Client: How does a small protein grip a largely helical site where oily side chains, which favor burial, lie among charged ones that need water or a polar partner? My target is fatty-acid and retinol-binding protein 1 from Ancylostoma.

Target sequence: MLEPLEAMPERLKTFLTGLSDQERAVMEEVFMKNLGKYKSYEEVKAAVEAKSPELAAKLYQPTSWLDEKAAALGPEARAYYNAMEERARRYQAYFYTGKRPTDAELKQSMVEDVNGYRALSAAGKADFQKQFPVLAKFLGSDEFYKEVQAWG

Starting minibinder: MTDEEYLEEIAIFLPFGVGYSPDPKVRKDIIEALKEILSHPDWPDLTFEELRKILKGKPLGAVVAVFGLVAILREIKEDEN

A model of the two together, with the target as the first chain:
């Protein structure tokens, strides 16, 4: 039996254990204690930046692992990734403001992610799969598609 | 820090790419599911069916979030290999 922290990818363990006490306090203040008290995603980002520019750099700068992989995508796959990320960002706005997406909204968002992937050209799919082979496997799975369609 | 506290931080960190719920009951379900998944020594290879069994009966917000979190955690681990 593995402990949850030990089971995590090394990159994530390094991030979590590498936060200073001050950075961790800012995370707790903004993302836990003040959850639901912000008006937008941009207001959350500004609050983090004002309280800890170092933490903001770790969270929002384009040098993150995820952003680096996205930057390697060609135009078609990049446009798909950006649309998927924007939908995810709308969910973040919900929890920052204390609102809750409906089950219909959650389903629709995932349906759009799956359908968007399926609409990519063969070249676009290959491009996305090169950078995100695990995400591509989920998004391209007929079994996952059936699961998403049954939600709700 | 406890393992549960680290799992809550994972959920906060990863919402920049996946969903995390403002509903405390849904958050608890997400954390419980992640804890169960990550306790498996073969968790990166758990099948869709095995994941579905762990998520059975949970609210849709938890189901969506856990699938997203597991997918991205696997992606990071895959990239490390």
């Amino acid at each position: 039996m593995l402990e949850p922290l030990e089971a995590m990818p090394e990159r994530l363990k390094t991030f979590l254990t590498g936060l200073s006490d001050q950075e961790r306090a800012v995370m707790e203040e903004v993302f836990m204690k003040n959850l639901g008290k912000y008006k937008s995603y941009e207001e959350v980002k500004a609050a983090v930046e004002a309280k800890s520019p170092e933490l903001a750099a770790k969270l929002y700068q384009p040098t993150s692992w995820l952003d680096e992989k996205a930057a390697a995508l060609g135009p078609e796959a990049r446009a798909y990734y950006n649309a998927m990320e924007e939908r995810a960002r709308r969910y973040q706005a919900y929890f920052y403001t204390g609102k809750r997406p409906t089950d219909a909204e959650l389903k629709q968002s995932m349906v759009e992610d799956v359908n968007g992937y399926r609409a990519l050209s063969a070249a676009g799919k290959a491009d996305f799969q090169k950078q995100f082979p695990v995400l591509a496997k989920f998004l391209g799975s007929d079994e996952f598609y059936k699961e998403v369609q049954a939600w709700g | 820090m406890t393992d549960e506290e680290y799992l809550e931080e994972i959920a906060i960190f990863l919402p920049f790419g996946v969903g995390y719920s403002p509903d405390p009951k849904v958050r608890k379900d997400i954390i419980e599911a992640l804890k169960e998944i990550l306790s498996h020594p073969d968790w990166p290879d758990l099948t869709f069916e095995e994941l579905r069994k762990i998520l059975k009966g949970k609210p849709l917000g938890a189901v969506v979030a856990v699938f997203g979190l597991v997918a991205i955690l696997r992606e990071i681990k895959e990239d490390e290999n």

Consultant: It has to cover the oily surface without stranding polar groups. All structures and outcomes here are computed, and none rests on a binding measurement. Mutations refer to the binder, and each mutant is built on and compared with the running best, initially your starting design.

Client: What does E75Y do in helix 4?

Consultant: Computed binding goes down sharply. E75 lies against target W65, F132, V134 and L135 and hydrogen-bonds to the backbone of the latter two. With tyrosine, the binder has no reliable placement. A carboxylate suits exposed backbone NH groups, and a bulky phenol probably cannot take over that role.

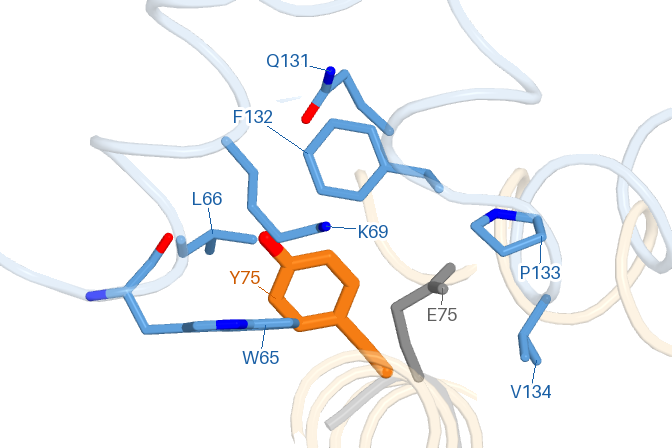
E75Y overlaid on the earlier pose near target W65, F132 and V134, with the old side chain gray, the new one orange and target residues blue. The close-ups each come from a single predicted structure, whose polar contacts are dashed; some don't hold up in repeat predictions, and the text doesn't count them.

Client: And L73D, in the same helix?

Consultant: It is predicted to be harmful. L73 rests on target P9, whereas aspartate meets target M8 and the binder shifts, with its Y6 leaving target L5 for F31. A charge is probably a poor match for this nonpolar stretch.

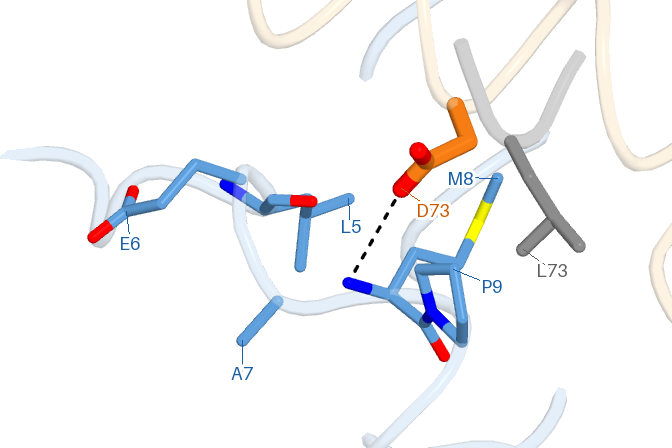
L73D near target M8 and P9, with the old binder overlaid on the new pose.

Client: What about F67Y, also in helix 4?

Consultant: Computed binding goes up. The ring keeps its place against target F144 and W151, and the added hydroxyl hydrogen-bonds to target E147. Tyrosine seems to suit this boundary between aromatic and acidic surface. The running best now carries F67Y.

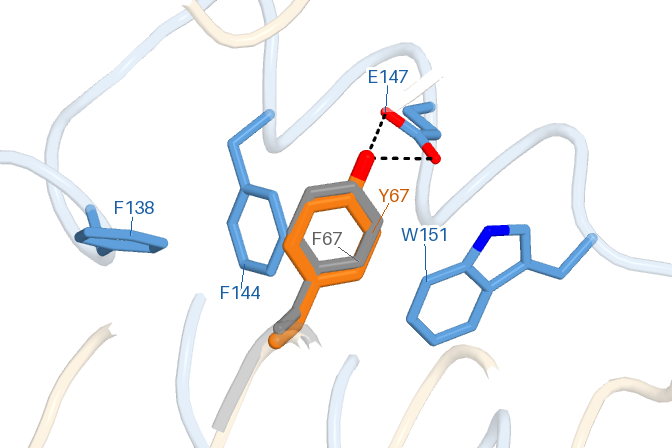
F67Y with target F144, E147 and W151.

Client: How does L14Y+E75P fare?

Consultant: The pair is predicted to be very harmful, and no dependable complex emerges. Loop residue L14 only grazes target L12, T63 and Q92, and its mutation cannot be judged separately. Proline at 75 removes the carboxylate and tends to disrupt helices, which could be explanation enough.

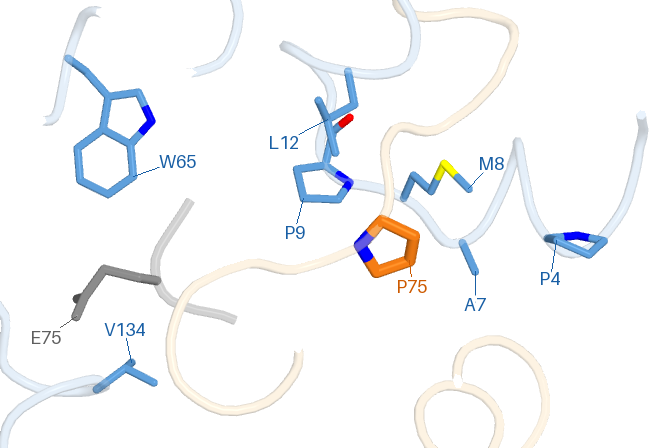
E75P overlaid on the earlier pose near target P9, W65 and V134.

Client: What happens with E9Y in helix 1?

Consultant: Computed binding holds steady. E9 touches target L16 and M27 and forms a salt bridge with target R24, while tyrosine retains only M27. The ring may make up for what is lost, but the running best stays as it is.

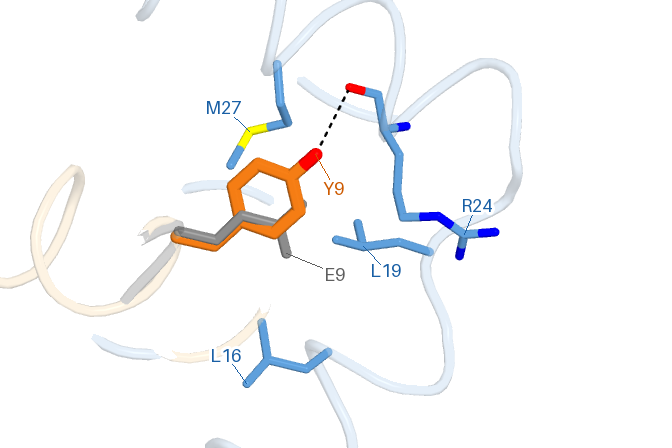
E9Y with target L16, R24 and M27.

Client: And E75V+E78I in helix 4?

Consultant: Computed binding falls steeply, and the binder's position becomes uncertain. Both glutamates touch target V134, so oily replacements might look reasonable. However, valine's side chain cannot make E75's hydrogen bonds to the target backbone. That loss is the likely cause, though E78I may contribute.

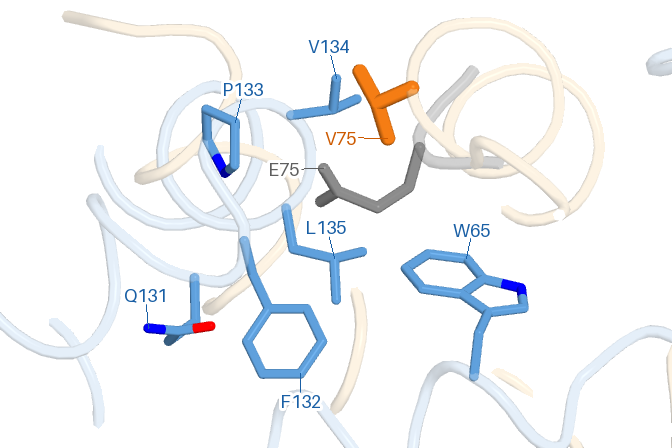
E75V overlaid on the earlier pose near target F132, V134 and L135.

Client: What does V18T do in the loop after helix 1?

Consultant: It is predicted to be harmless, with no gain. Valine leans on target Y91, while the similarly shaped threonine just brushes target F95, and binder Y20 loses touch with F95. These loop contacts seem to count for little.

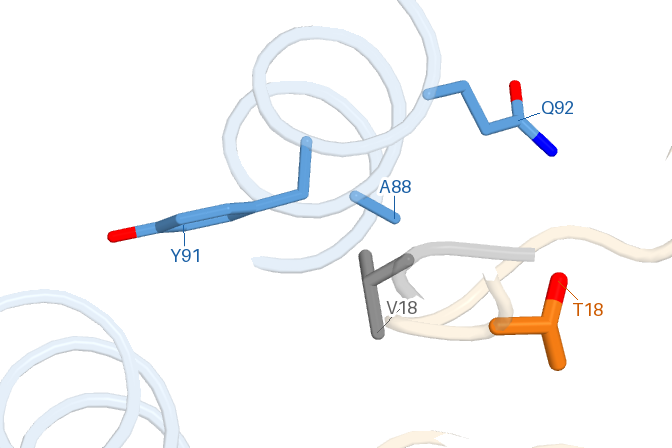
V18T with target A88, Y91 and Q92.

Client: What about E9Y+F13V in helix 1?

Consultant: This combination is predicted to be helpful. Y9 gives up the salt bridge to target R24 but lies among target L16, L19, M27 and M32 and hydrogen-bonds to target E28. Shrinking F13 keeps its contact with target F15 and releases M27 and F31. The gain comes even though binder E5 now sits near the like-charged target E28.

Since E9Y alone changes little, the smaller valine may make room for the tyrosine. Without a mutant carrying only F13V, that remains an inference. Both mutations join F67Y in the running best.

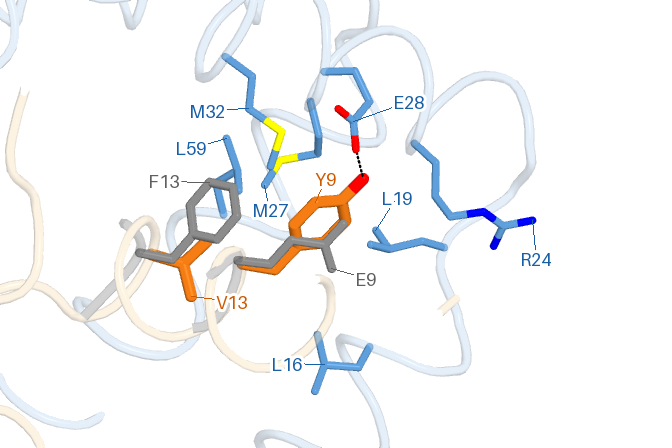
E9Y+F13V with target L16, L19, M27, E28 and M32.

Client: And I10V, in the same helix?

Consultant: Computed binding hardly moves. The shorter side chain stays against target M8 and L16 but no longer reaches L12. This oily patch apparently tolerates a slightly smaller occupant. I10 stays.

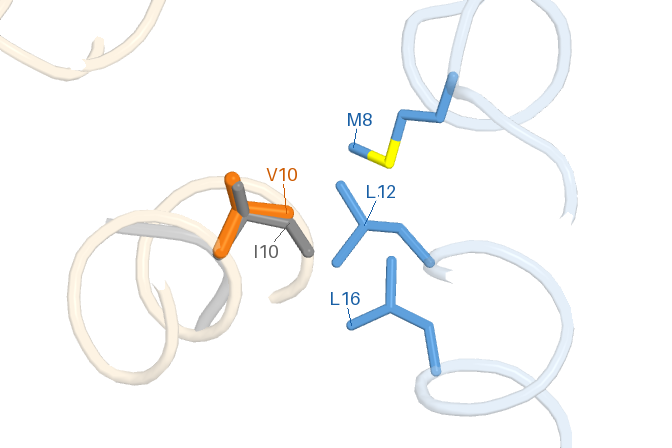
I10V with target M8, L12 and L16.

Client: How about K77A in helix 4?

Consultant: The prediction is neutral. Alanine touches target P9 just as lysine does, suggesting that the long chain and its charge add little here. It is not carried forward.

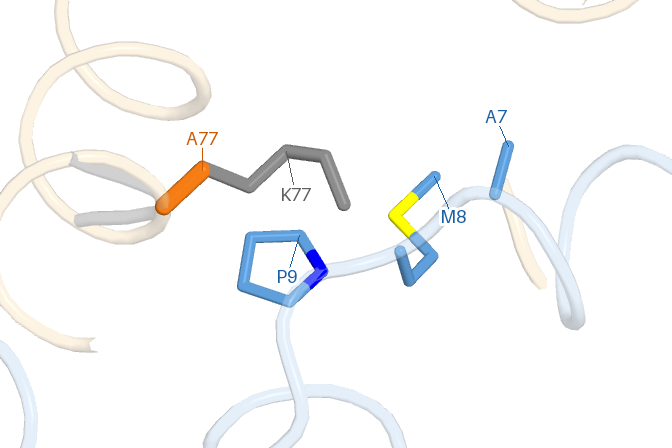
K77A with target A7, M8 and P9.

Client: What comes of V18T+S21V in the loop after helix 1?

Consultant: Computed binding is about the same. Position 18 trades faint contacts with target A88 and F95 for one with L66, and V21 settles against target F95, which serine only skims. Meanwhile, binder P15 leaves target T63 and L66, and binder F16 leaves target Y81. Gains and losses may cancel, and neither mutation is kept.

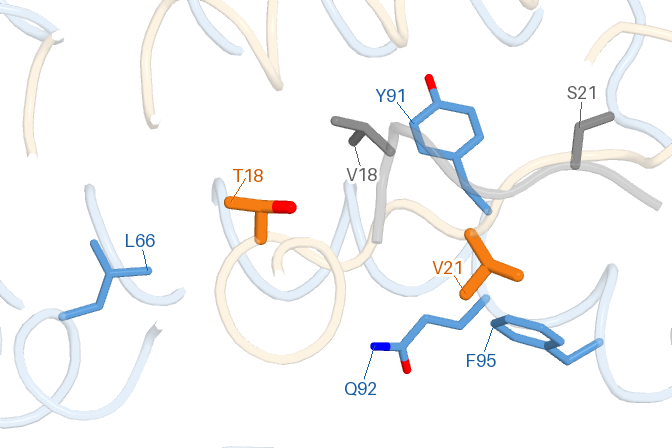
V18T+S21V near target L66 and F95, with the old binder overlaid on the new pose.

Client: And F48W in helix 3?

Consultant: It is predicted to be harmless but no better. Tryptophan covers the same target residues, F138, S141, E143 and F144, and adds a hydrogen bond to S141. The salt bridge from binder R52 to target E143 disappears, perhaps offsetting that. F48 remains.

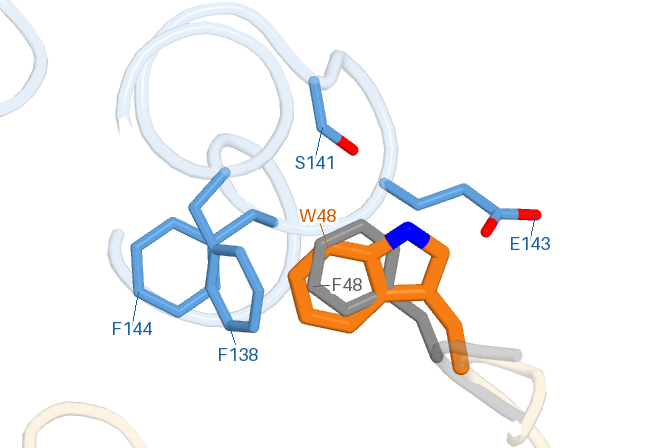
F48W with target F138, S141, E143 and F144.

Client: What about V18T+I76M?

Consultant: Computed binding stays level, so neither is adopted. In the loop, T18 now rests on target Y91. In helix 4, methionine meets the same target residues as isoleucine: P9, R11, L12 and W65. Either hydrophobic shape seems to fit.

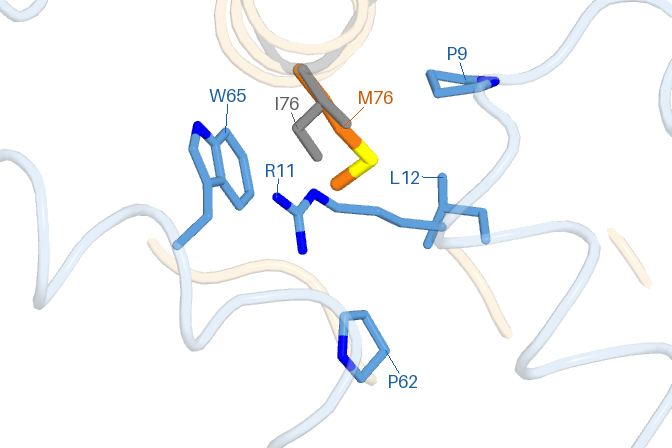
I76M with target P9, R11, L12 and W65.

Client: And V18T+K25E?

Consultant: No real change is predicted, and the running best stands. T18 again meets target Y91. Position 25, in helix 2, has no lasting contact with the target as lysine or glutamate, which probably explains why reversing its charge is tolerated.

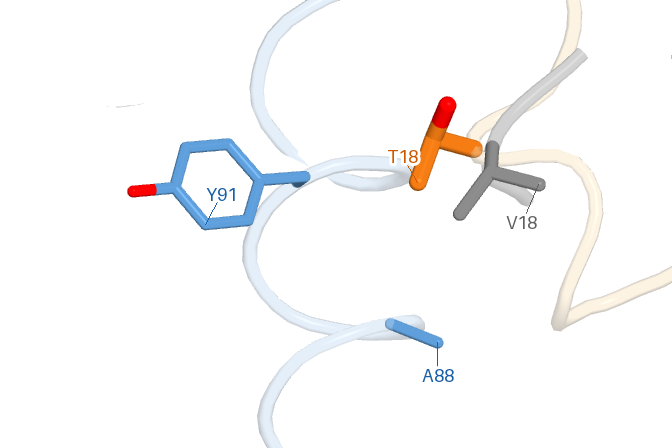
V18T with target A88 and Y91.

Client: How does E8W+F48H do?

Consultant: Computed binding goes neither up nor down appreciably. In helix 1, W8 keeps the contact with target M32, reaches F95 and hydrogen-bonds to the backbone of F31. In helix 3, H48 gives up target F138 and S141 but hydrogen-bonds to E147. Binder Y9 loses target M32, and binder R52 loses its salt bridge to target E143. The new bonds may merely replace old interactions, and the pair is left out.

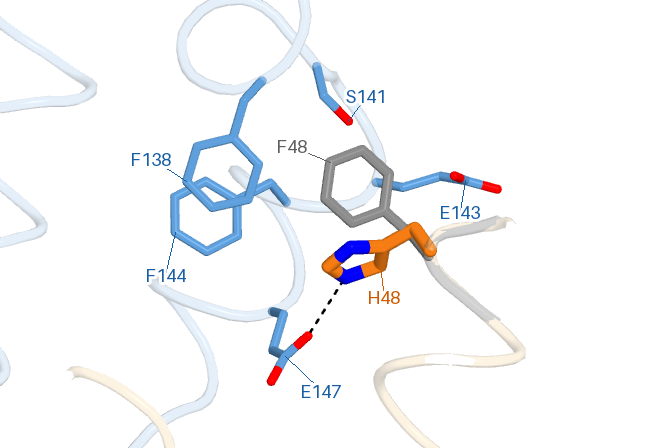
F48H with target F138, E143, F144 and E147.

Client: What about F48W+E75A?

Consultant: It is predicted to be severely harmful. W48 stays against target F138, E143 and F144, but A75 keeps only target F132, losing W65, V134 and the backbone hydrogen bonds. Because F48W alone is neutral, E75A is the probable cause. Alanine is small and favors helices, so the trouble seems to be the missing glutamate rather than crowding.

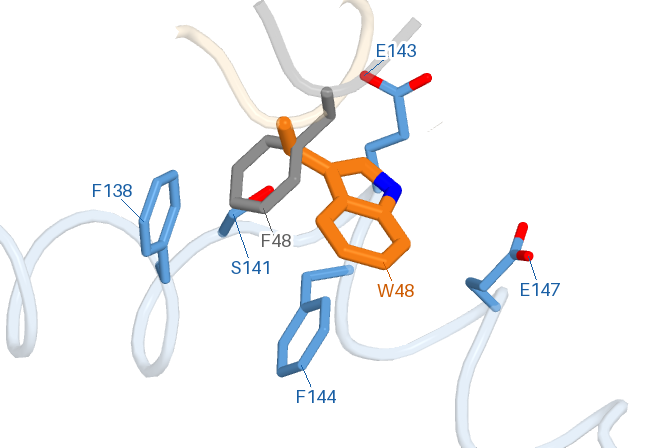
F48W with target F138, E143, F144 and E147.

Client: Which design comes out best overall?

Consultant: The one with E9Y+F13V+F67Y. Its computed binding exceeds that of the start, and its interface is predicted with confidence.

Final sequence: MTDEEYLEYIAIVLPFGVGYSPDPKVRKDIIEALKEILSHPDWPDLTFEELRKILKGKPLGAVVAVYGLVAILREIKEDEN

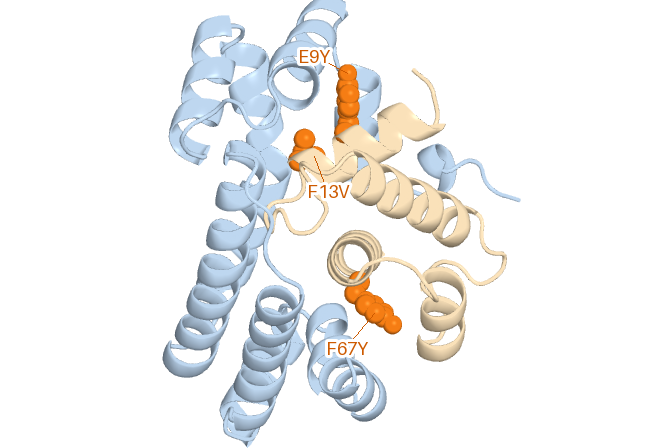
The final complex, with the target pale blue, the binder pale orange and the side chains that differ from the start as orange spheres.

Client: So what does this target want from a binder?

Consultant: The predictions most strongly favor keeping glutamate at binder position 75, hydrogen-bonded to the backbone of target V134 and L135. Every mutant that replaces it loses heavily in computed binding, although only E75Y is a single mutation.

They also favor tyrosines where oily surface borders an acid: binder Y67 against target F144 and W151 with its hydroxyl on E147, and binder Y9 among target L16, L19, M27 and M32 with its hydroxyl on E28. The latter is favored together with the smaller valine at 13.

Hydrophobic side chains suit binder positions 10, 73 and 76, around target M8, P9 and L12, and an aromatic ring suits 48, beside target F144. Binder positions 18, 21, 25 and 77 tolerate the mutations tried. The predictions argue against removing E75, putting aspartate at 73, or counting on an extra hydrogen bond when it comes at the cost of existing contacts.